# A nanobody on the helices and loops of gamma-glutamyl-putrescine synthetase

The surface covered by this binder lay on gamma-glutamyl-putrescine synthetase from Klebsiella. It comprised an asparagine-rich loop, parts of two helices and a proline-containing loop just beyond the second helix. The binder was a 116-residue nanobody. All structures and outcomes here came from computation, and none was measured.

The target sequence, possibly one domain of the enzyme: MKSMRAGGMHIHISMLNNKGENVLVDGDGEDSVLLKRALAGMIDLMPASMALLAPNVNSYRRFQPGMYVPTQASWGHNNRTVALRIPCGERQNHRVEYRVAGADANPYLVMAAIFAGILHGLDNPQLPLQEEVEGNGLEQEGLPFPIRQSDALWEFMQNDHLRERLGERFCHVFHACKHDELLQFERLITETEIEWMLKNA

The starting nanobody: EVQLVESGGGLVQAGGSLRLSCAASGSISSVRVVGWYRQAPGKQRVVVASILSDGITSYSNSVKGRFTISRDNAKNTVYLQMNSLKPEDTAVYYCWLLDYDLNEYWGQGTQVTVSS

Modelled complex:
Amino acid sequence: MKSMRAGGMHIHISMLNNKGENVLVDGDGEDSVLLKRALAGMIDLMPASMALLAPNVNSYRRFQPGMYVPTQASWGHNNRTVALRIPCGERQNHRVEYRVAGADANPYLVMAAIFAGILHGLDNPQLPLQEEVEGNGLEQEGLPFPIRQSDALWEFMQNDHLRERLGERFCHVFHACKHDELLQFERLITETEIEWMLKNA
Amino acid sequence: EVQLVESGGGLVQAGGSLRLSCAASGSISSVRVVGWYRQAPGKQRVVVASILSDGITSYSNSVKGRFTISRDNAKNTVYLQMNSLKPEDTAVYYCWLLDYDLNEYWGQGTQVTVSS
Repeated sequence: MKSMRAGGMHIHISMLNNKGENVLVDGDGEDSVLLKRALAGMIDLMPASMALLAPNVNSYRRFQPGMYVPTQASWGHNNRTVALRIPCGERQNHRVEYRVAGADANPYLVMAAIFAGILHGLDNPQLPLQEEVEGNGLEQEGLPFPIRQSDALWEFMQNDHLRERLGERFCHVFHACKHDELLQFERLITETEIEWMLKNA
Repeated sequence: EVQLVESGGGLVQAGGSLRLSCAASGSISSVRVVGWYRQAPGKQRVVVASILSDGITSYSNSVKGRFTISRDNAKNTVYLQMNSLKPEDTAVYYCWLLDYDLNEYWGQGTQVTVSS
């Protein structure tokens, strides 16, 4: 079996009110309270969302040591080592870049996970927001998200907030399908397994 | 479009109580969330308590058990009952409302000072 690498999919999100105003920036040009609520919600649901963001066994190869992708639910300004980046730019373009999703993910499910996180934060203003990462976010302690599909599928089904927003039936069907795919993958005998068994025989 | 006016702040001794009120110029029964933030000197504004349109309340850990948020939809008023006040609760308290169209509304703030 050849090694495969899944590419990333970075999603940029701005939020506008019904007057067309960007609500992620305040009157002083700084991060708004609403931005911080959205970040808190997205971070809180990110571990449970990983099954949607990285939907295949091979999706998790991009989280290996030495790769340039975040492995913790973190945030920061113009920092490409974090999961949620706030790019520099004009106030009208103030936004969050969600950096965890893979190019192999269904973009509609990725958007559903992102919206679920945003709404979770808006509806739960008491959620804490960890400090912004300054410097190398790959070396910082934070809220880890699962970097193996089996762990991601477990966390996906443990989060009541995510399931309530996505729908119970959808989540159970999605989990059952992906769990079965993982089991089928685990039953395959690979060339590497044969090589290792011959070395040890 | 919605105006929020706080009242009830003041100076109180540690262990005392205050009740903050926030009168809204529009309906608070059909908004996404309404609540209270506070800002201590030199610090960022942080959430204290919130109440959703369906009545679910939430509190920051620093005030849980001591503060109670409530509302009177007929009067379009949100309350914050603050008990067992500590000097750390000294801050400007702001009423805050987020509607379903993502419009935020803030009050002007009311000062709460807790002396030891």

Residues were numbered sequentially along each chain, without an antibody numbering scheme. At the start, the binder's CDR1 and CDR2 met target D123, P125 and Q126, while CDR3 reached target L34, L122, P125 and the loop from M15 to V23. Each step made one substitution in the parent sequence, meaning the best design up to that point, and was compared with it.

## CDR2 beside target P125 and Q126

Step 1. Incorporating S58T was predicted to reduce affinity sharply. Binder S58 had rested against target Q126 and hydrogen-bonded to it, whereas the variant could not be placed on the target with confidence. Threonine keeps the hydroxyl but adds a methyl group, which may have crowded the site or turned the hydroxyl away.

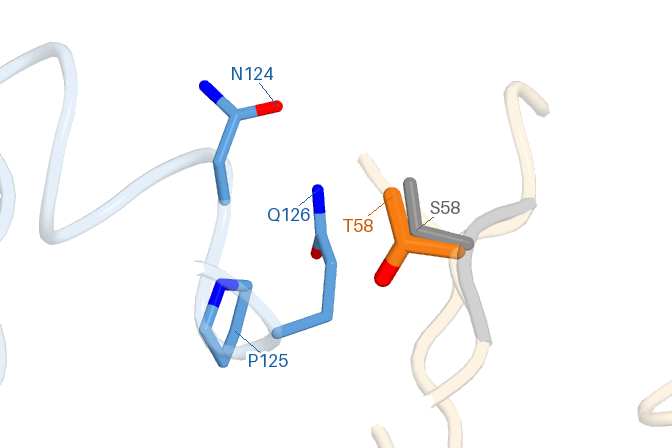
S58T laid onto the parent's pose near target N124, P125 and Q126, with the old side chain gray, the new one orange and target residues blue. Each close-up shows one of several predicted models, with close polar atoms joined by dashes; only those that persist from model to model count as bonds in the text.

Step 2. Introducing S50Y into the binder greatly lowered its computed affinity. The small serine had sat against target P125, and with tyrosine no reliable binding arrangement emerged. Aromatic rings often stack well on proline, but there was probably too little room for one here.

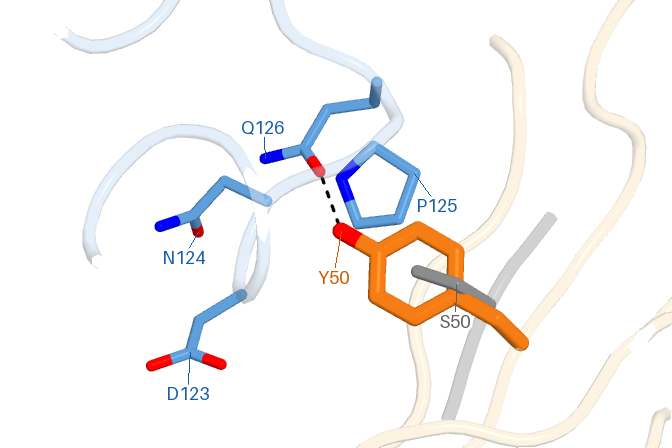
S50Y with target D123, N124, P125 and Q126.

## CDR3 at the asparagine loop

Step 3. In the model, N103L rendered the binder much less sticky toward the target. Binder N103 had lain against target N17 and formed hydrogen bonds with both N17 and N18. Leucine is similar in size but has no polar group to make those bonds, a likely reason why the variant found no convincing pose.

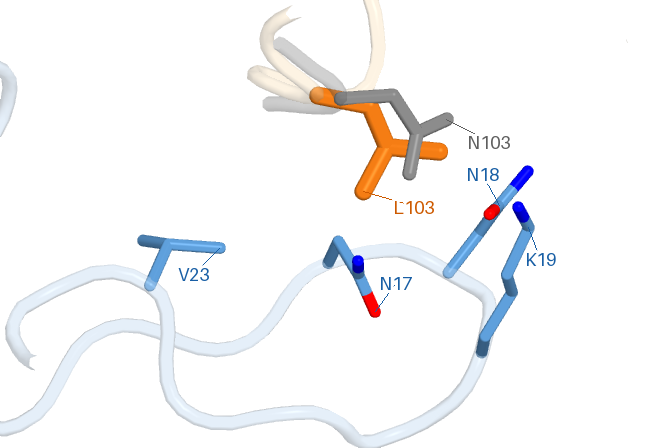
N103L laid onto the parent's pose, with target N17, N18, K19 and V23.

## CDR2 and CDR1 around target Q126 and D123

Step 4. The Y59K variant was predicted to lose affinity for the target. Binder Y59 had only grazed target Q126, yet the lysine left the placement of the nanobody uncertain. So slight a contact did not explain the loss.

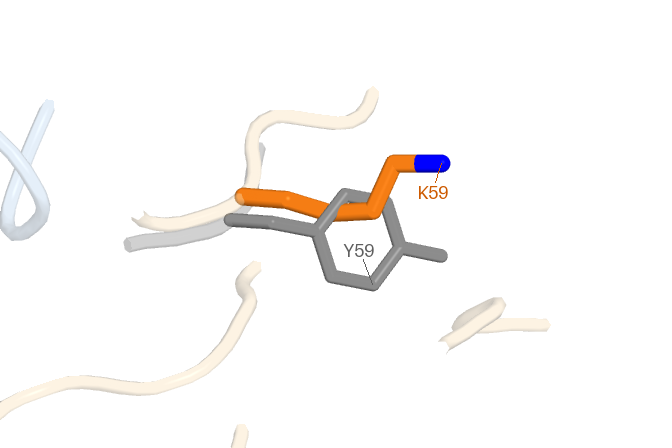
Y59K, with no target residue near enough to be drawn.

Step 5. Incorporating R32P cut the modelled affinity severely. Binder R32, in CDR1, had formed a salt bridge with target D123, and no dependable complex was obtained with proline. Proline removes the positive charge and also restricts the backbone, and either effect could have contributed.

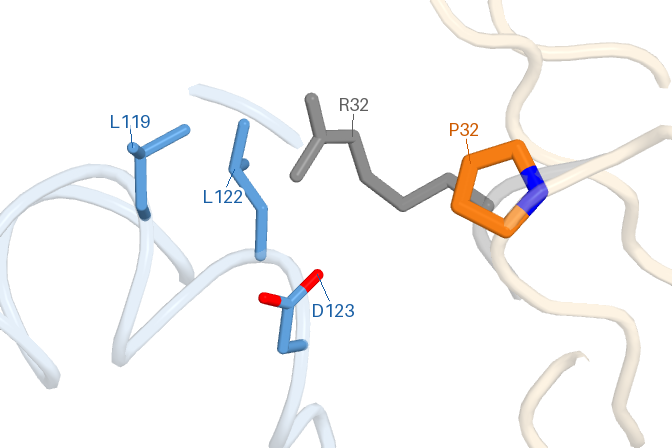
R32P laid onto the parent's pose, with target L119, L122 and D123.

Step 6. Introducing S58N lowered the binder's predicted affinity. Asparagine can form hydrogen bonds, but no trustworthy pose showed it taking over the serine's bond to target Q126. Together with the threonine result, this suggested that position 58 needed small size as well as polarity.

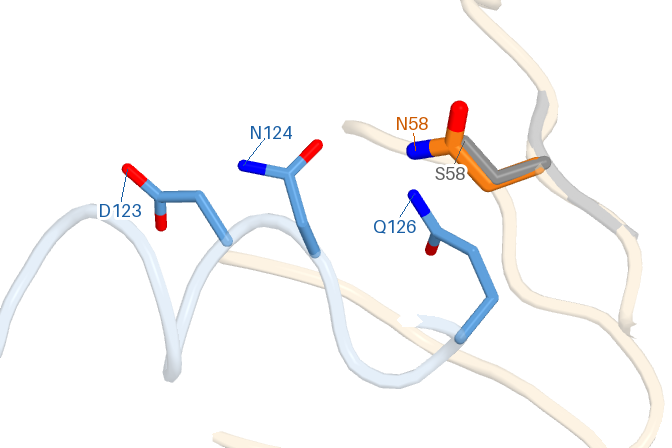
S58N laid onto the parent's pose, with target D123, N124 and Q126.

## Binder position 103 against target N17 and N18

Step 7. As modelled, N103H made the binder far less sticky toward the target. The variant had no well-defined position in which to assess the former bonds to target N17 and N18. Histidine offers a donor and an acceptor, but its bulkier ring probably could not present them as the amide had. The starting design remained the parent sequence.

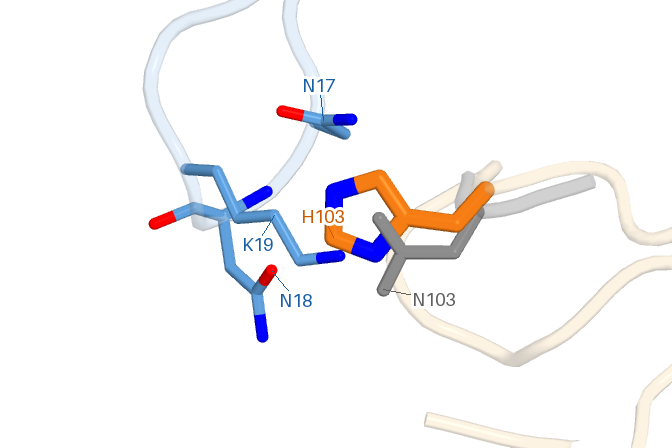
N103H laid onto the parent's pose, with target N17, N18 and K19.

## The helix end at target D123

Step 8. The L52Q variant gained a great deal of predicted affinity and became the parent sequence. Binder L52, in CDR2, had pressed a nonpolar side chain against the acidic target D123. Glutamine kept that contact and added hydrogen bonds to the backbone of D123 and to target N124. A flexible polar side chain appeared to suit this polar spot better.

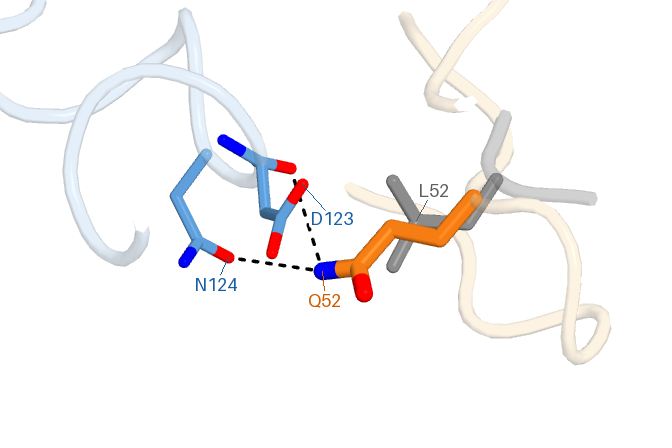
L52Q with target D123 and N124.

Step 9. Incorporating Q52K boosted the computed affinity further, and K52 was carried forward. Lysine still lay against target D123, although the glutamine's hydrogen bonds were gone. Attraction between its positive charge and the aspartate may have helped, but no salt bridge was seen, so the contacts alone did not account for the gain.

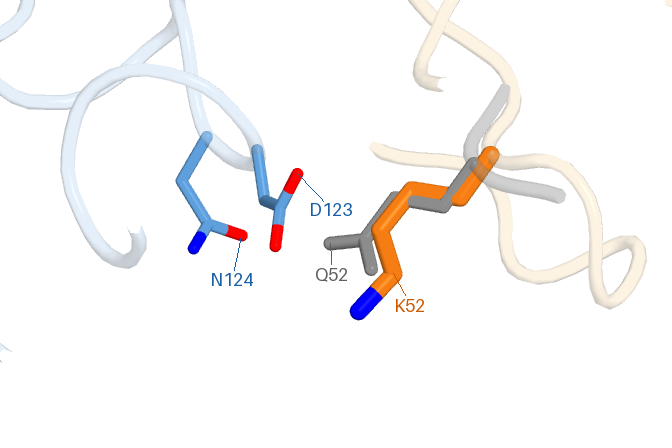
Q52K with target D123 and N124.

Step 10. Introducing R32K into this parent lowered its expected affinity steeply. Binder R32 had packed against target L122 and D123 while forming its salt bridge to D123. Lysine retained the bridge and the L122 contact but lost the packing on D123. Charge alone therefore seemed insufficient, and the broad, flat guanidinium group of arginine may have supplied a closer fit.

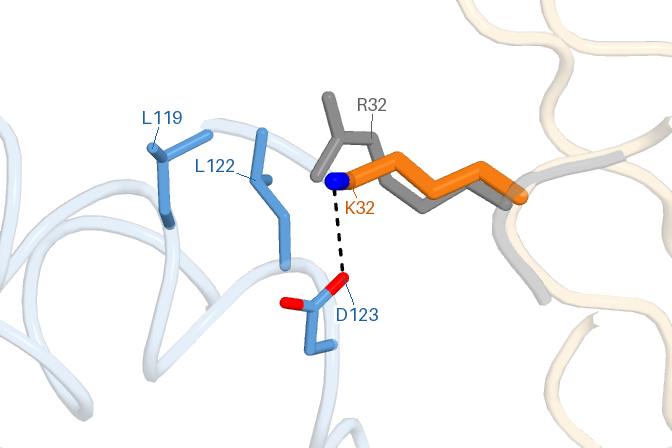
R32K with target L119, L122 and D123.

Step 11. In the prediction, R32L left the binder much less sticky toward the target. Leucine touched target L122 but gave up both the salt bridge and the packing with D123. Elsewhere, binder V33 lost contact with target P125, binder L102 lost contact with target N17, and the backbone hydrogen bond between binder D101 and target N18 disappeared. A new salt bridge from binder E104 to target R37 did not compensate. These scattered changes suggested that arginine helped seat the whole nanobody.

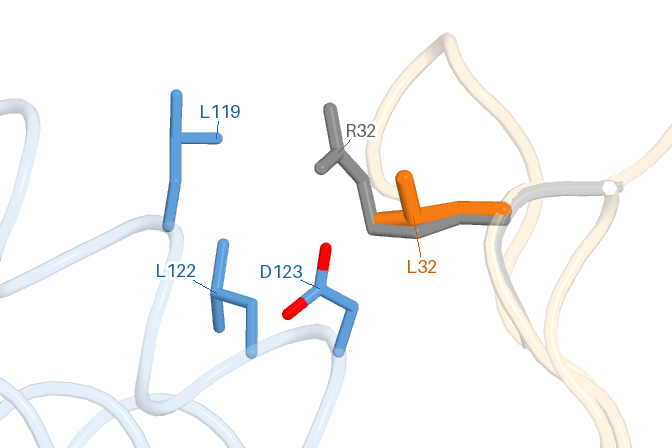
R32L with target L119, L122 and D123.

## Binder positions 59 and 101

Step 12. The Y59W variant was predicted to keep roughly the affinity of the parent sequence and was not adopted. Tryptophan, like tyrosine, only brushed target Q126. Since lysine had done worse here in an earlier parent, an aromatic ring may have mattered for supporting the nanobody's own structure.

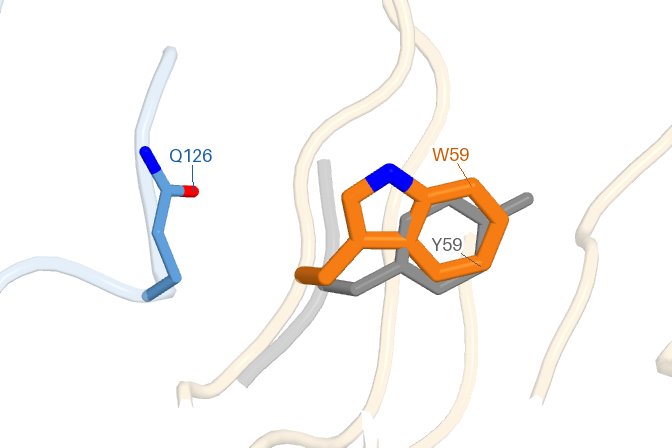
Y59W with target Q126.

Step 13. Incorporating D101Q did not appreciably alter the modelled affinity, and D101 stayed. Either residue at this CDR3 position packed against target N18 and hydrogen-bonded to it, including a bond between the two backbones. A backbone bond needs no particular side chain, which may explain why the extra length and loss of charge were tolerated.

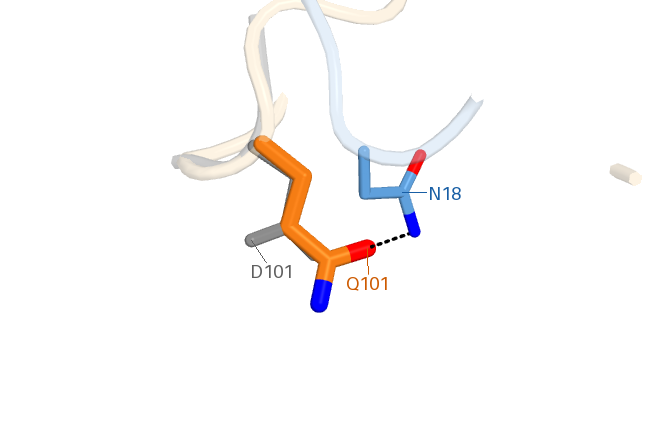
D101Q with target N18.

## Binder positions 103 and 52

Step 14. Introducing N103T greatly lowered the binder's predicted affinity. Threonine scarcely reached target N17 and made none of the asparagine's hydrogen bonds to N17 and N18. Binder D101 also lost its backbone bond to target N18, and binder L102 its contact with N17. The short, branched side chain apparently loosened the neighbouring stretch of CDR3.

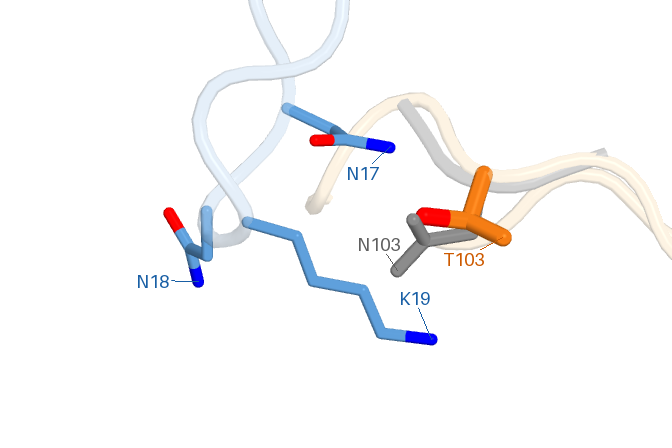
N103T with target N17, N18 and K19.

Step 15. In the model, K52Y rendered the binder far less sticky toward the target. Lysine had lain against target D123, but the variant adopted a different pose, with tyrosine hydrogen-bonded to target H175 and packed against H175, A176 and H179. These contacts belonged to another site and did not add to the original interface. The rigid ring may have fitted poorly beside D123, and K52 was retained.

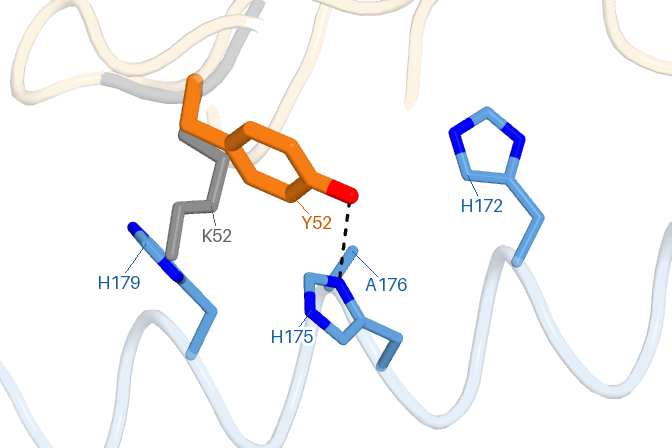
K52Y with the old binder laid onto the new pose, near target H172, H175, A176 and H179.

## CDR3 between target L34 and the asparagine loop

Step 16. The E104D variant gained computed affinity and became the parent sequence. Binder E104 had packed against target L34, whereas the shorter aspartate made only glancing contact. Drawing a charged group back from a hydrophobic side chain may have eased the cost of shielding it from water, though no new contact explained the gain.

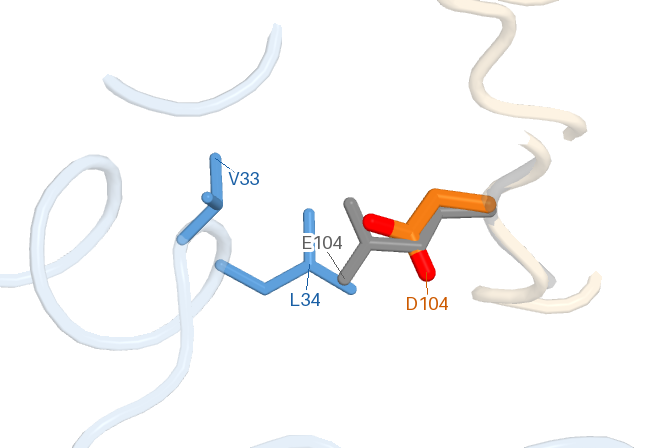
E104D with target V33 and L34.

Step 17. Incorporating N103Y was predicted to reduce affinity heavily. Tyrosine lay against target N17 and K19 and hydrogen-bonded to the K19 backbone. However, the asparagine's bonds to target N17 and N18 were lost, along with the backbone bond from binder D101 to N18. The large ring seemed to reach further along the loop at the expense of the closer pairing.

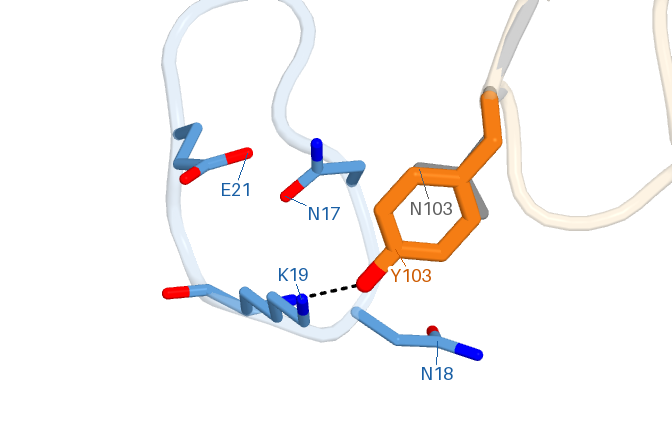
N103Y with target N17, N18, K19 and E21.

Step 18. Introducing N103D lowered the binder's expected affinity, and N103 was kept. Aspartate, nearly identical in shape, preserved the packing and hydrogen bond with target N17 but lost the bond to N18. Binder D101 again lost its backbone bond to N18. The missing amide donor and a negative charge placed near target E21 were both plausible causes.

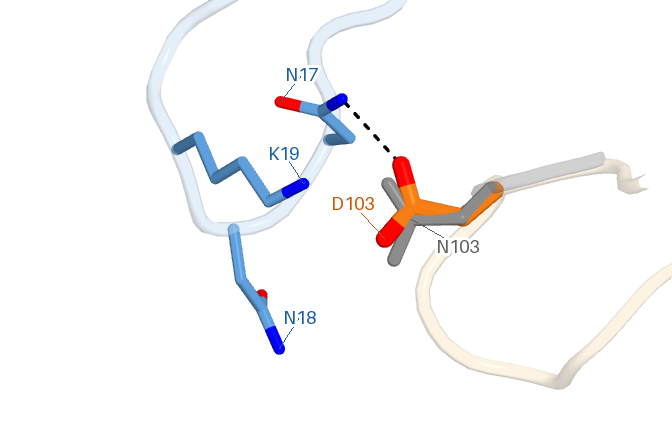
N103D with target N17, N18 and K19.

## The interface as a whole

The best design overall was the parent sequence established in step 16. It carried L52K/E104D relative to the start, with position 52 having passed through glutamine. It was predicted to bind far better than the starting nanobody, and its interface was modelled with confidence.

The final sequence: EVQLVESGGGLVQAGGSLRLSCAASGSISSVRVVGWYRQAPGKQRVVVASIKSDGITSYSNSVKGRFTISRDNAKNTVYLQMNSLKPEDTAVYYCWLLDYDLNDYWGQGTQVTVSS

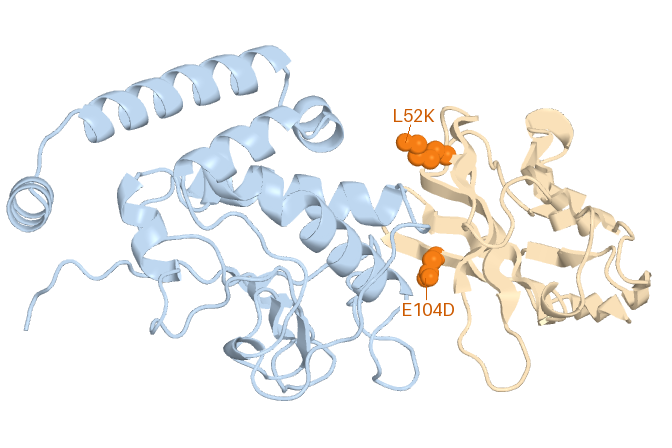
The whole final complex, with the target pale blue, the binder pale orange and the side chains that differ from the start as orange spheres.

The predictions favored a binder anchored by specific polar side chains at both ends of the site. Binder position 32 called for arginine, packed against target L122 and D123 and salt-bridged to D123, where even lysine fell far short. Binder position 103 called for asparagine, whose small neutral amide paired with target N17 and N18. At binder positions 50 and 58, beside target P125 and Q126, serine was preferred over each larger residue tried.

Nonpolar contacts filled out the site. Binder V33, V47 and W96 met target P125, binder L98 met target L34 and L122, and binder L102 met target M15 and V23. Binder Y37 and W106 covered the target's own V33. None of these positions was varied, so their importance was inferred from the structure alone.

The predicted gains came from a flexible polar residue at binder position 52, best of all lysine, beside target D123, and from the shorter acid at binder position 104, beside target L34. Binder position 59 accepted another aromatic ring, and position 101 accepted glutamine. The predictions argued against tyrosine at binder position 50 or 52, lysine at 59, and any of the tested replacements for R32 or N103, even those that kept the charge or shape or offered new contacts.